# Editing a nanobody against the methyltransferase RsmD

The target was 16S rRNA (guanine(966)-N(2))-methyltransferase RsmD from Burkholderiaceae.

Target sequence: MSGHPNRIRIIGGVWRSRQISVLSQEGLRPSSDRVRETLFNWLGQDLSGLKVLDAFAGSGALGFESASRDAKEVVLIEKDKKIVAQLQSQYQLLLSSPIQGNLKVMQGDGIIHMGQANTAAYHLIFLDPPFNQPALLKQAVVEAARICDDHSGGGIYIECPTTQDLLELELLMPNWACSRQMQTTQTKAALFRRTSG

Starting nanobody, numbered sequentially along the chain: EVQLVESGGGLVQPGGSLRLSCAASGFTVSDFIMAWFRQAPGKEREFVAESEPSGSTLYGASVVGRFTMSRDDSKNTVYLQMNSLRAEDTAVYYCAALDQSYGGNGRRYWGQGTLVTVSS

All structures here were computer models, and all effects on binding were predicted from them rather than measured.

## CDR2 and the base of CDR3

The first variant carried L58R in the binder's CDR2. The starting design, which served as the baseline, had no reliable pose, so L58 had no known partners. The predicted effect was negative. The arginine variant could not be placed with confidence either, leaving no contacts to explain the result.

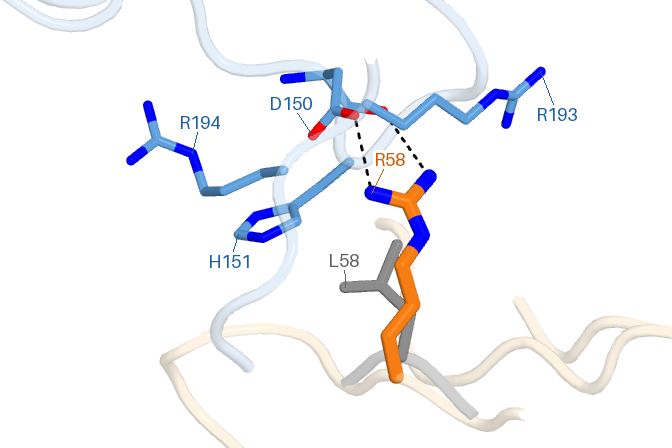
L58R near target D150, H151, R193 and R194, with the old binder overlaid on the new pose and the old side chain in gray, the new in orange and target residues in blue. Dashes in these pictures mark polar contacts in a single prediction; the text counts only contacts that most of the models share.

L98R put a positive charge at the base of CDR3, replacing another leucine with no assignable contacts. This variant ranked worse than the baseline. Its placement remained uncertain, and so did the reason.

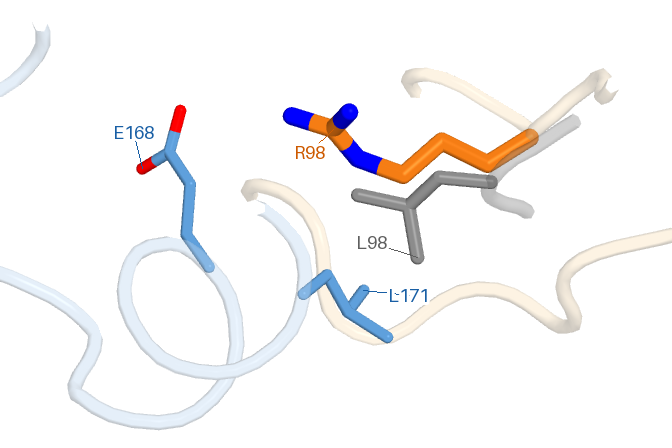
L98R with target E168 and L171.

Back in CDR2, L58N exchanged the leucine for a polar amide of similar size. Predicted affinity decreased, and again no dependable interface formed.

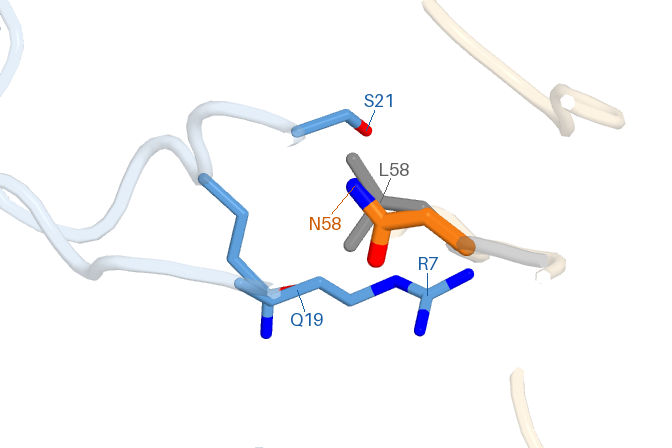
L58N with target R7, Q19 and S21, the old binder overlaid on the new pose.

L58G removed the same side chain altogether. The variant underperformed in silico and had no settled pose. Charged, polar and absent side chains had all fallen short of leucine, which suggested that its hydrophobic bulk was useful.

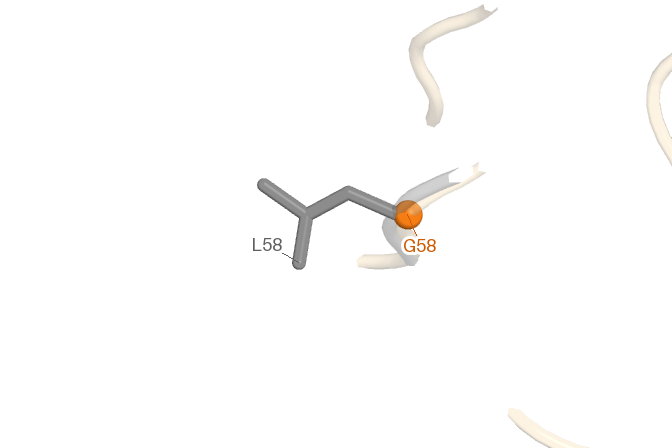
L58G, with the old binder overlaid on the new pose and no target residue near enough to draw.

## The middle of CDR3 and the CDR2 contact patch

N105I replaced a polar CDR3 residue, whose contacts were likewise undefined, with a branched hydrocarbon. Predicted affinity increased sharply, and this variant became the baseline. A credible pose emerged in which I105 grazed L167 on a target helix. So light a contact hardly explained the gain, and isoleucine may also have favored a loop shape that let the rest of the binder dock.

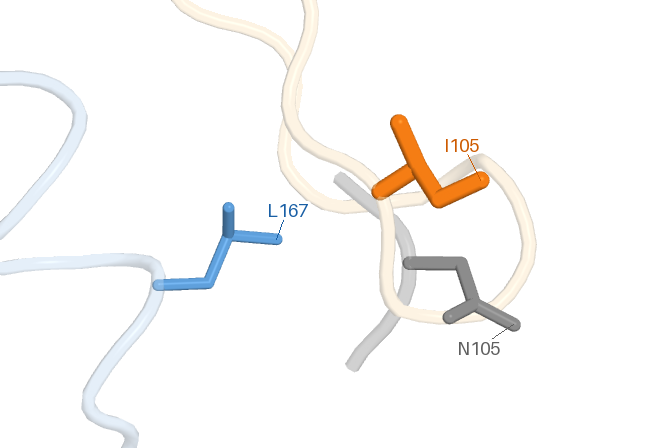
N105I with target L167.

L58F enlarged a binder leucine that now rested against K138 and Q139 on another target helix. The variant ranked far worse, and the pose became unreliable. Taken with the earlier edits here, this suggested that hydrophobicity alone was insufficient and that leucine's size and shape mattered.

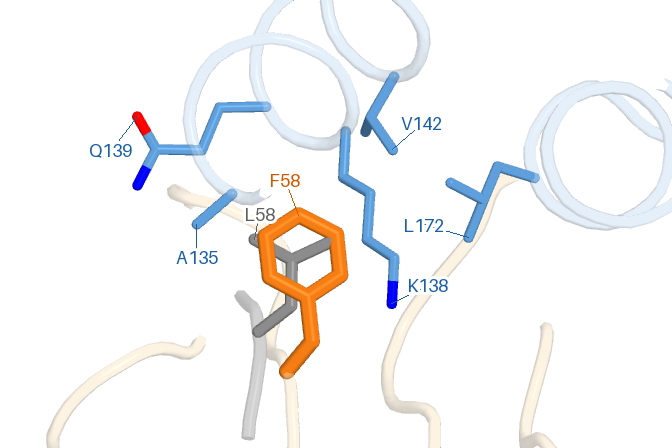
L58F with target A135, K138, Q139, V142 and L172.

G104A added a methyl group to a CDR3 glycine that brushed target L167. The predicted effect was strongly negative, and no trustworthy pose remained. Glycine allows backbone angles that alanine disfavors, so the edit may have distorted the loop or crowded its approach to the target.

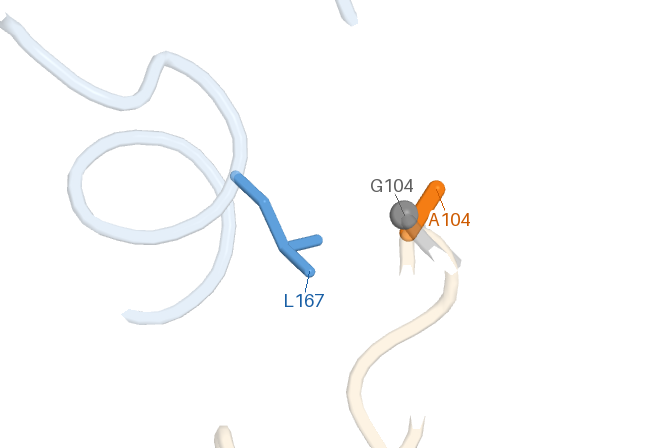
G104A with target L167.

Next door, I105Y substituted a large phenolic side chain for the isoleucine at the edge of target L167. The result was expected to be a much weaker binder, and its placement was uncertain. With both asparagine and tyrosine behind isoleucine, the position seemed to prefer a compact, nonpolar side chain.

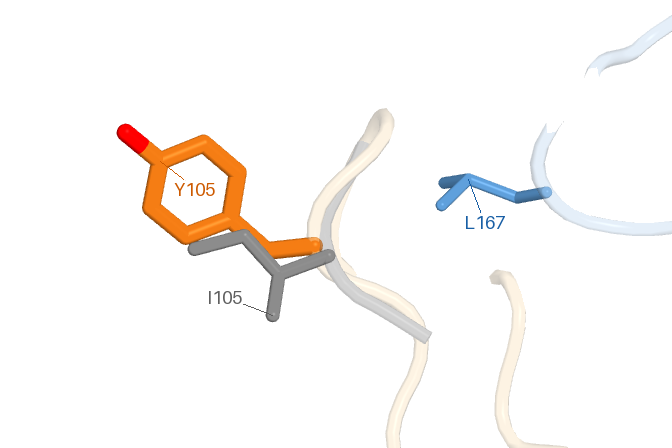
I105Y with target L167.

## Around target L171 and Q139

R108M altered a CDR3 arginine that hydrogen-bonded to the backbone of target E170 and L171 and lay against L171 and P174. Predicted affinity decreased. Methionine kept only the packing on L171. Elsewhere, binder I33, F37 and R45 picked up contacts with target E168, L171 and P174 respectively, while Y59 lost its hydrogen bond to target Q139 and Q100 left L171. In this setting, the new packing apparently did not repay the lost interactions.

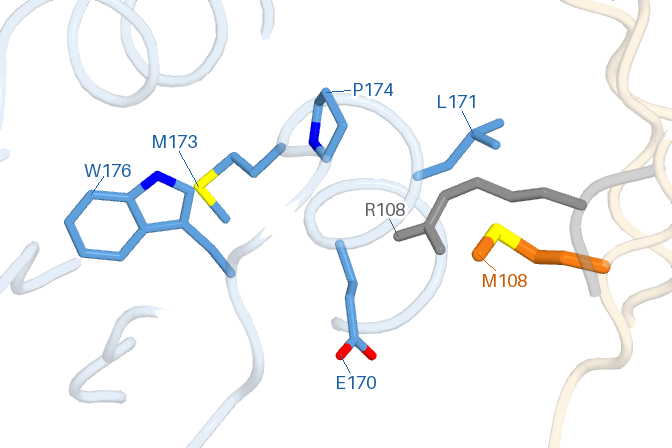
R108M with target E170, L171, M173, P174 and W176.

Y59I changed a CDR2 tyrosine whose backbone hydrogen-bonded to target Q139. The variant underperformed badly in silico and could not be docked reliably. A backbone bond does not directly require a particular side chain, so the contacts did not explain this. The tyrosine ring may have supported the local fold.

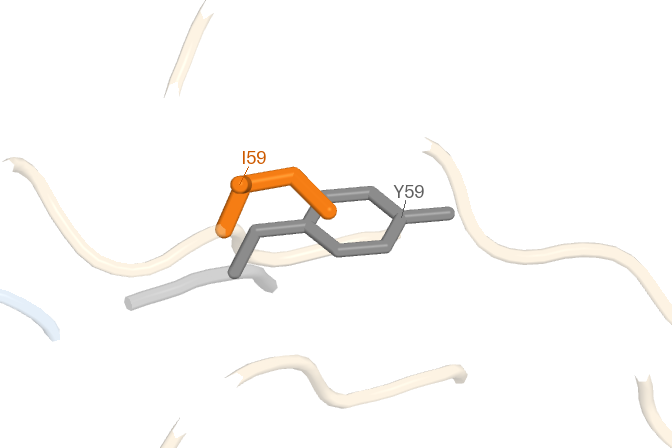
Y59I, with no target residue near enough to draw.

L98I moved the branch point of a binder side chain that packed against target L171. It ranked far worse, with no dependable pose. Isoleucine is as hydrophobic as leucine but branches closer to the backbone. Since arginine had also fared worse here, the position probably needed leucine's shape as well as its nonpolar character.

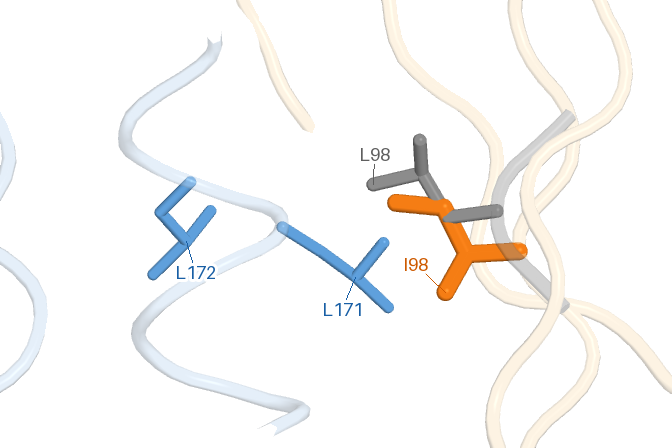
L98I with target L171 and L172.

## Around target K138 and E168

E50I and Y59Q came together in CDR2. E50 had formed a salt bridge with target K138, and Y59 had made the backbone bond to Q139. The predicted effect was strongly negative, and the pose was no longer credible. Removing the charge that paired with K138 was a plausible cause, but Y59 had already proved sensitive, and the two edits could not be separated.

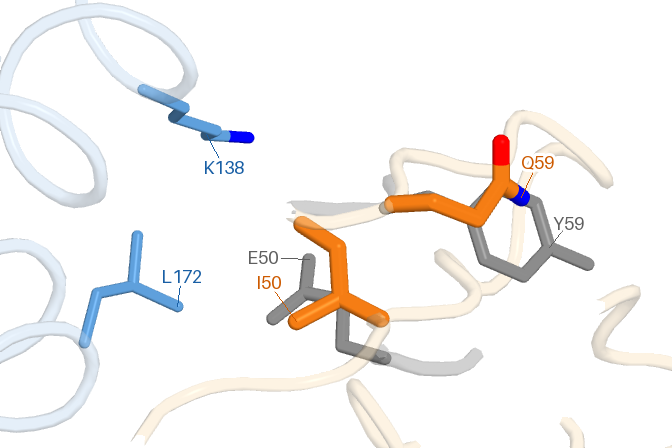
E50I and Y59Q with target K138 and L172.

Another variant combined E52Q in CDR2 with Q100V in CDR3. E52 had paired with target K138 while sitting near the like-charged E168, and Q100 had packed against target E168 and L171. Predicted affinity was essentially unchanged, and the baseline was kept. Q52 made only glancing contact with K138 and E168, V100 retained both packing partners, and binder A61 gained packing against target E143. Losing an attraction and a repulsion at position 52 may have roughly canceled out, although the valine could have masked an effect.

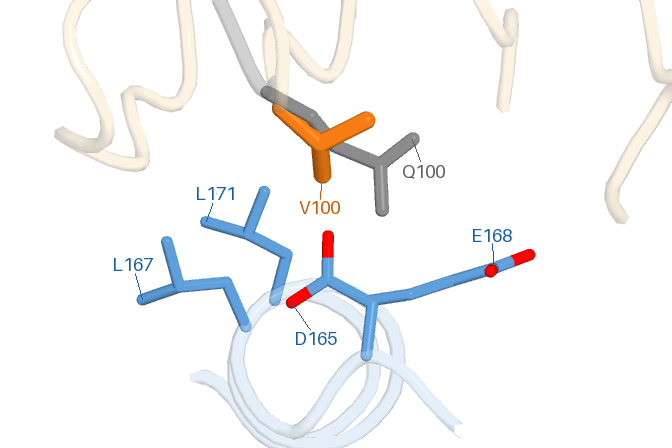
Q100V with target D165, L167, E168 and L171.

## CDR3 beside target D165 and L167

Q100R and R108I together relocated a positive charge within CDR3. Q100 had rested on target E168 and L171, while R108 had bonded to the backbone of E170 and L171 and packed against L171 and P174. The variant ranked far better, and both edits joined N105I in the baseline.

The pose shifted. I108 lay against target L167 and L171, and R100 just reached D165. Binder I33, F37 and E50 gained packing against target E168, L171 and L172 respectively, while the backbone bonds from Y59 to target Q139 and from A61 to target E143 disappeared. The pair plausibly matched a hydrocarbon to the exposed leucines and a cation to the acidic residues beside them. Neither edit could be credited alone, and R108M had shown that a nonpolar residue at 108 was not enough by itself.

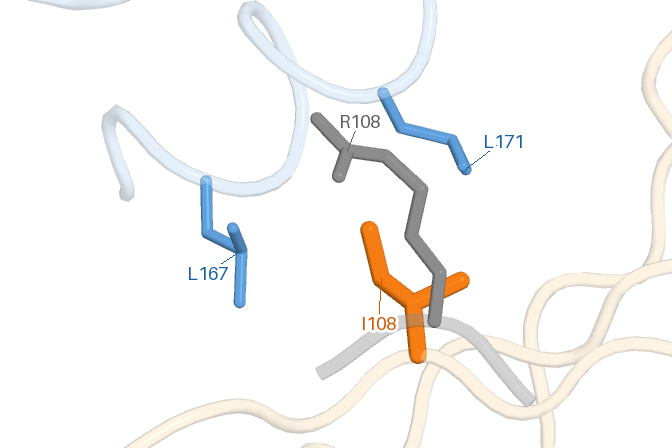
R108I with target L167 and L171, the old binder overlaid on the new pose.

G106R gave a long, charged side chain to a CDR3 glycine that lightly touched target L167. This variant outperformed the baseline in silico and replaced it. R106 formed a salt bridge with D165, in a target loop. The gain probably came from reaching an acidic group that glycine could not engage.

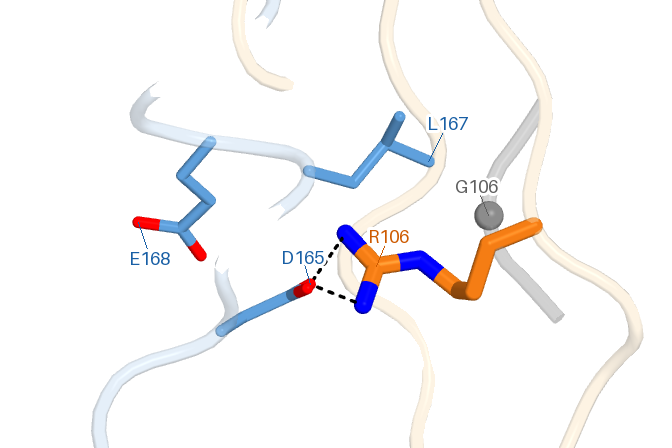
G106R with target D165, L167 and E168.

## CDR1 and the CDR2 glutamates

I33P put proline into CDR1, where the isoleucine had packed against target E168. Predicted affinity decreased steeply. P33 only skimmed target L171, and in CDR3, L98 lost its packing on L171 and I108 its packing on L167. Proline shortens the side chain and constrains the backbone, which may have unsettled the neighboring hydrophobic contacts.

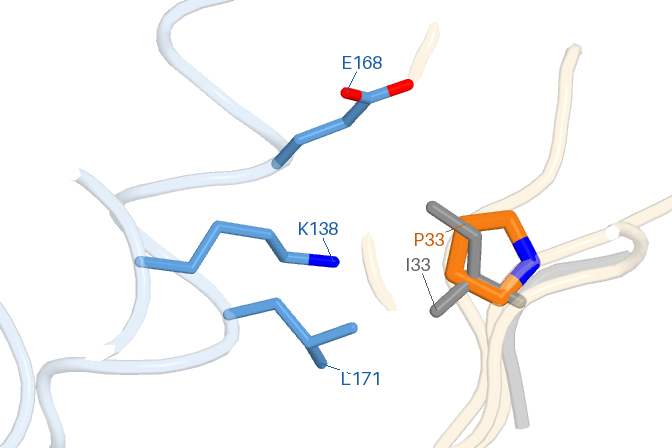
I33P with target K138, E168 and L171.

E52W placed a bulky indole where the binder's glutamate had bridged to target K138, close to E168. It was expected to be a far weaker binder, and it had no reliable pose. Because glutamine had been tolerated here in an earlier double edit, bulk seemed a likelier cause than loss of charge alone.

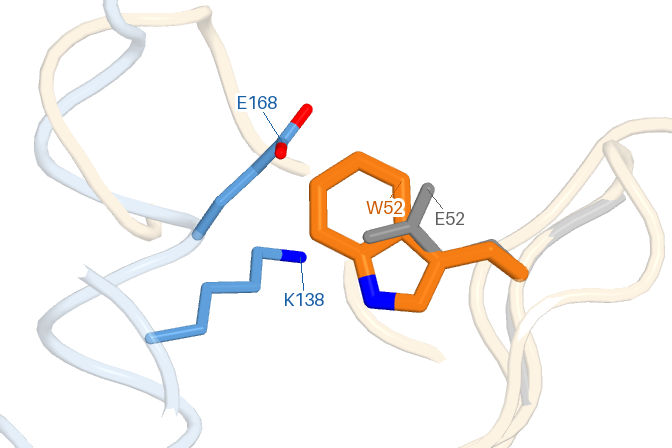
E52W with target K138 and E168, the variant overlaid on the earlier design's pose.

E50R reversed the charge of a binder residue that paired with target K138 and packed against L172. The predicted effect was strongly negative, and the binder could no longer be placed with confidence. Arginine would be expected to repel the lysine. Both variants lacking E50 had fared poorly, consistent with an important salt bridge.

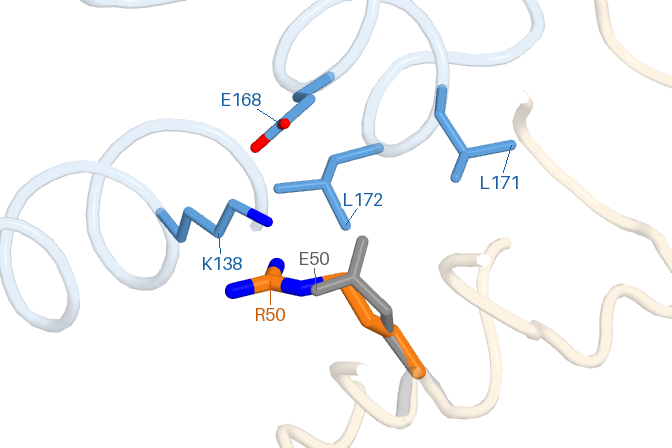
E50R with target K138, E168, L171 and L172.

## What the target wants

The best design carried Q100R, N105I, G106R and R108I, all in CDR3. It ranked far better than the start and had a confidently predicted interface.

Final sequence: EVQLVESGGGLVQPGGSLRLSCAASGFTVSDFIMAWFRQAPGKEREFVAESEPSGSTLYGASVVGRFTMSRDDSKNTVYLQMNSLRAEDTAVYYCAALDRSYGGIRRIYWGQGTLVTVSS

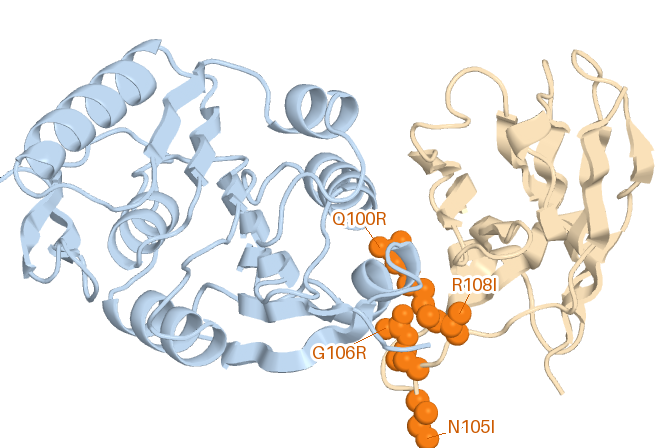
The final complex, with the target in pale blue, the binder in pale orange and the side chains that differed from the start as orange spheres.

The predictions favored a nonpolar center with matched charges around it. Binder L98 and I108 covered target L167 and L171, L58 packed against K138, Q139, V142 and L172, and I33 rested on E168. The framework contributed too, with F37 on target L171 and P174 and F47 on V142 and L172. Binder E44 formed a salt bridge with target R194, and the backbone of R45 bonded to N175. These framework positions were never edited, so their preferences remained untested.

Around that center, the models favored acidic binder residues facing target K138, with better evidence for E50 than for E52, which also lay near E168. They favored arginines facing the target's acidic side, where the final model paired R100 with E168 and R106 with D165. Glycine at 104, isoleucine at 105 and tyrosine at 59 were also preferred, perhaps for holding the binder's shape.

The predictions argued against a positive charge at binder position 50, large aromatic rings at 52, 58 or 105, proline at 33, and replacing the leucines at 58 and 98, even with other hydrophobic residues.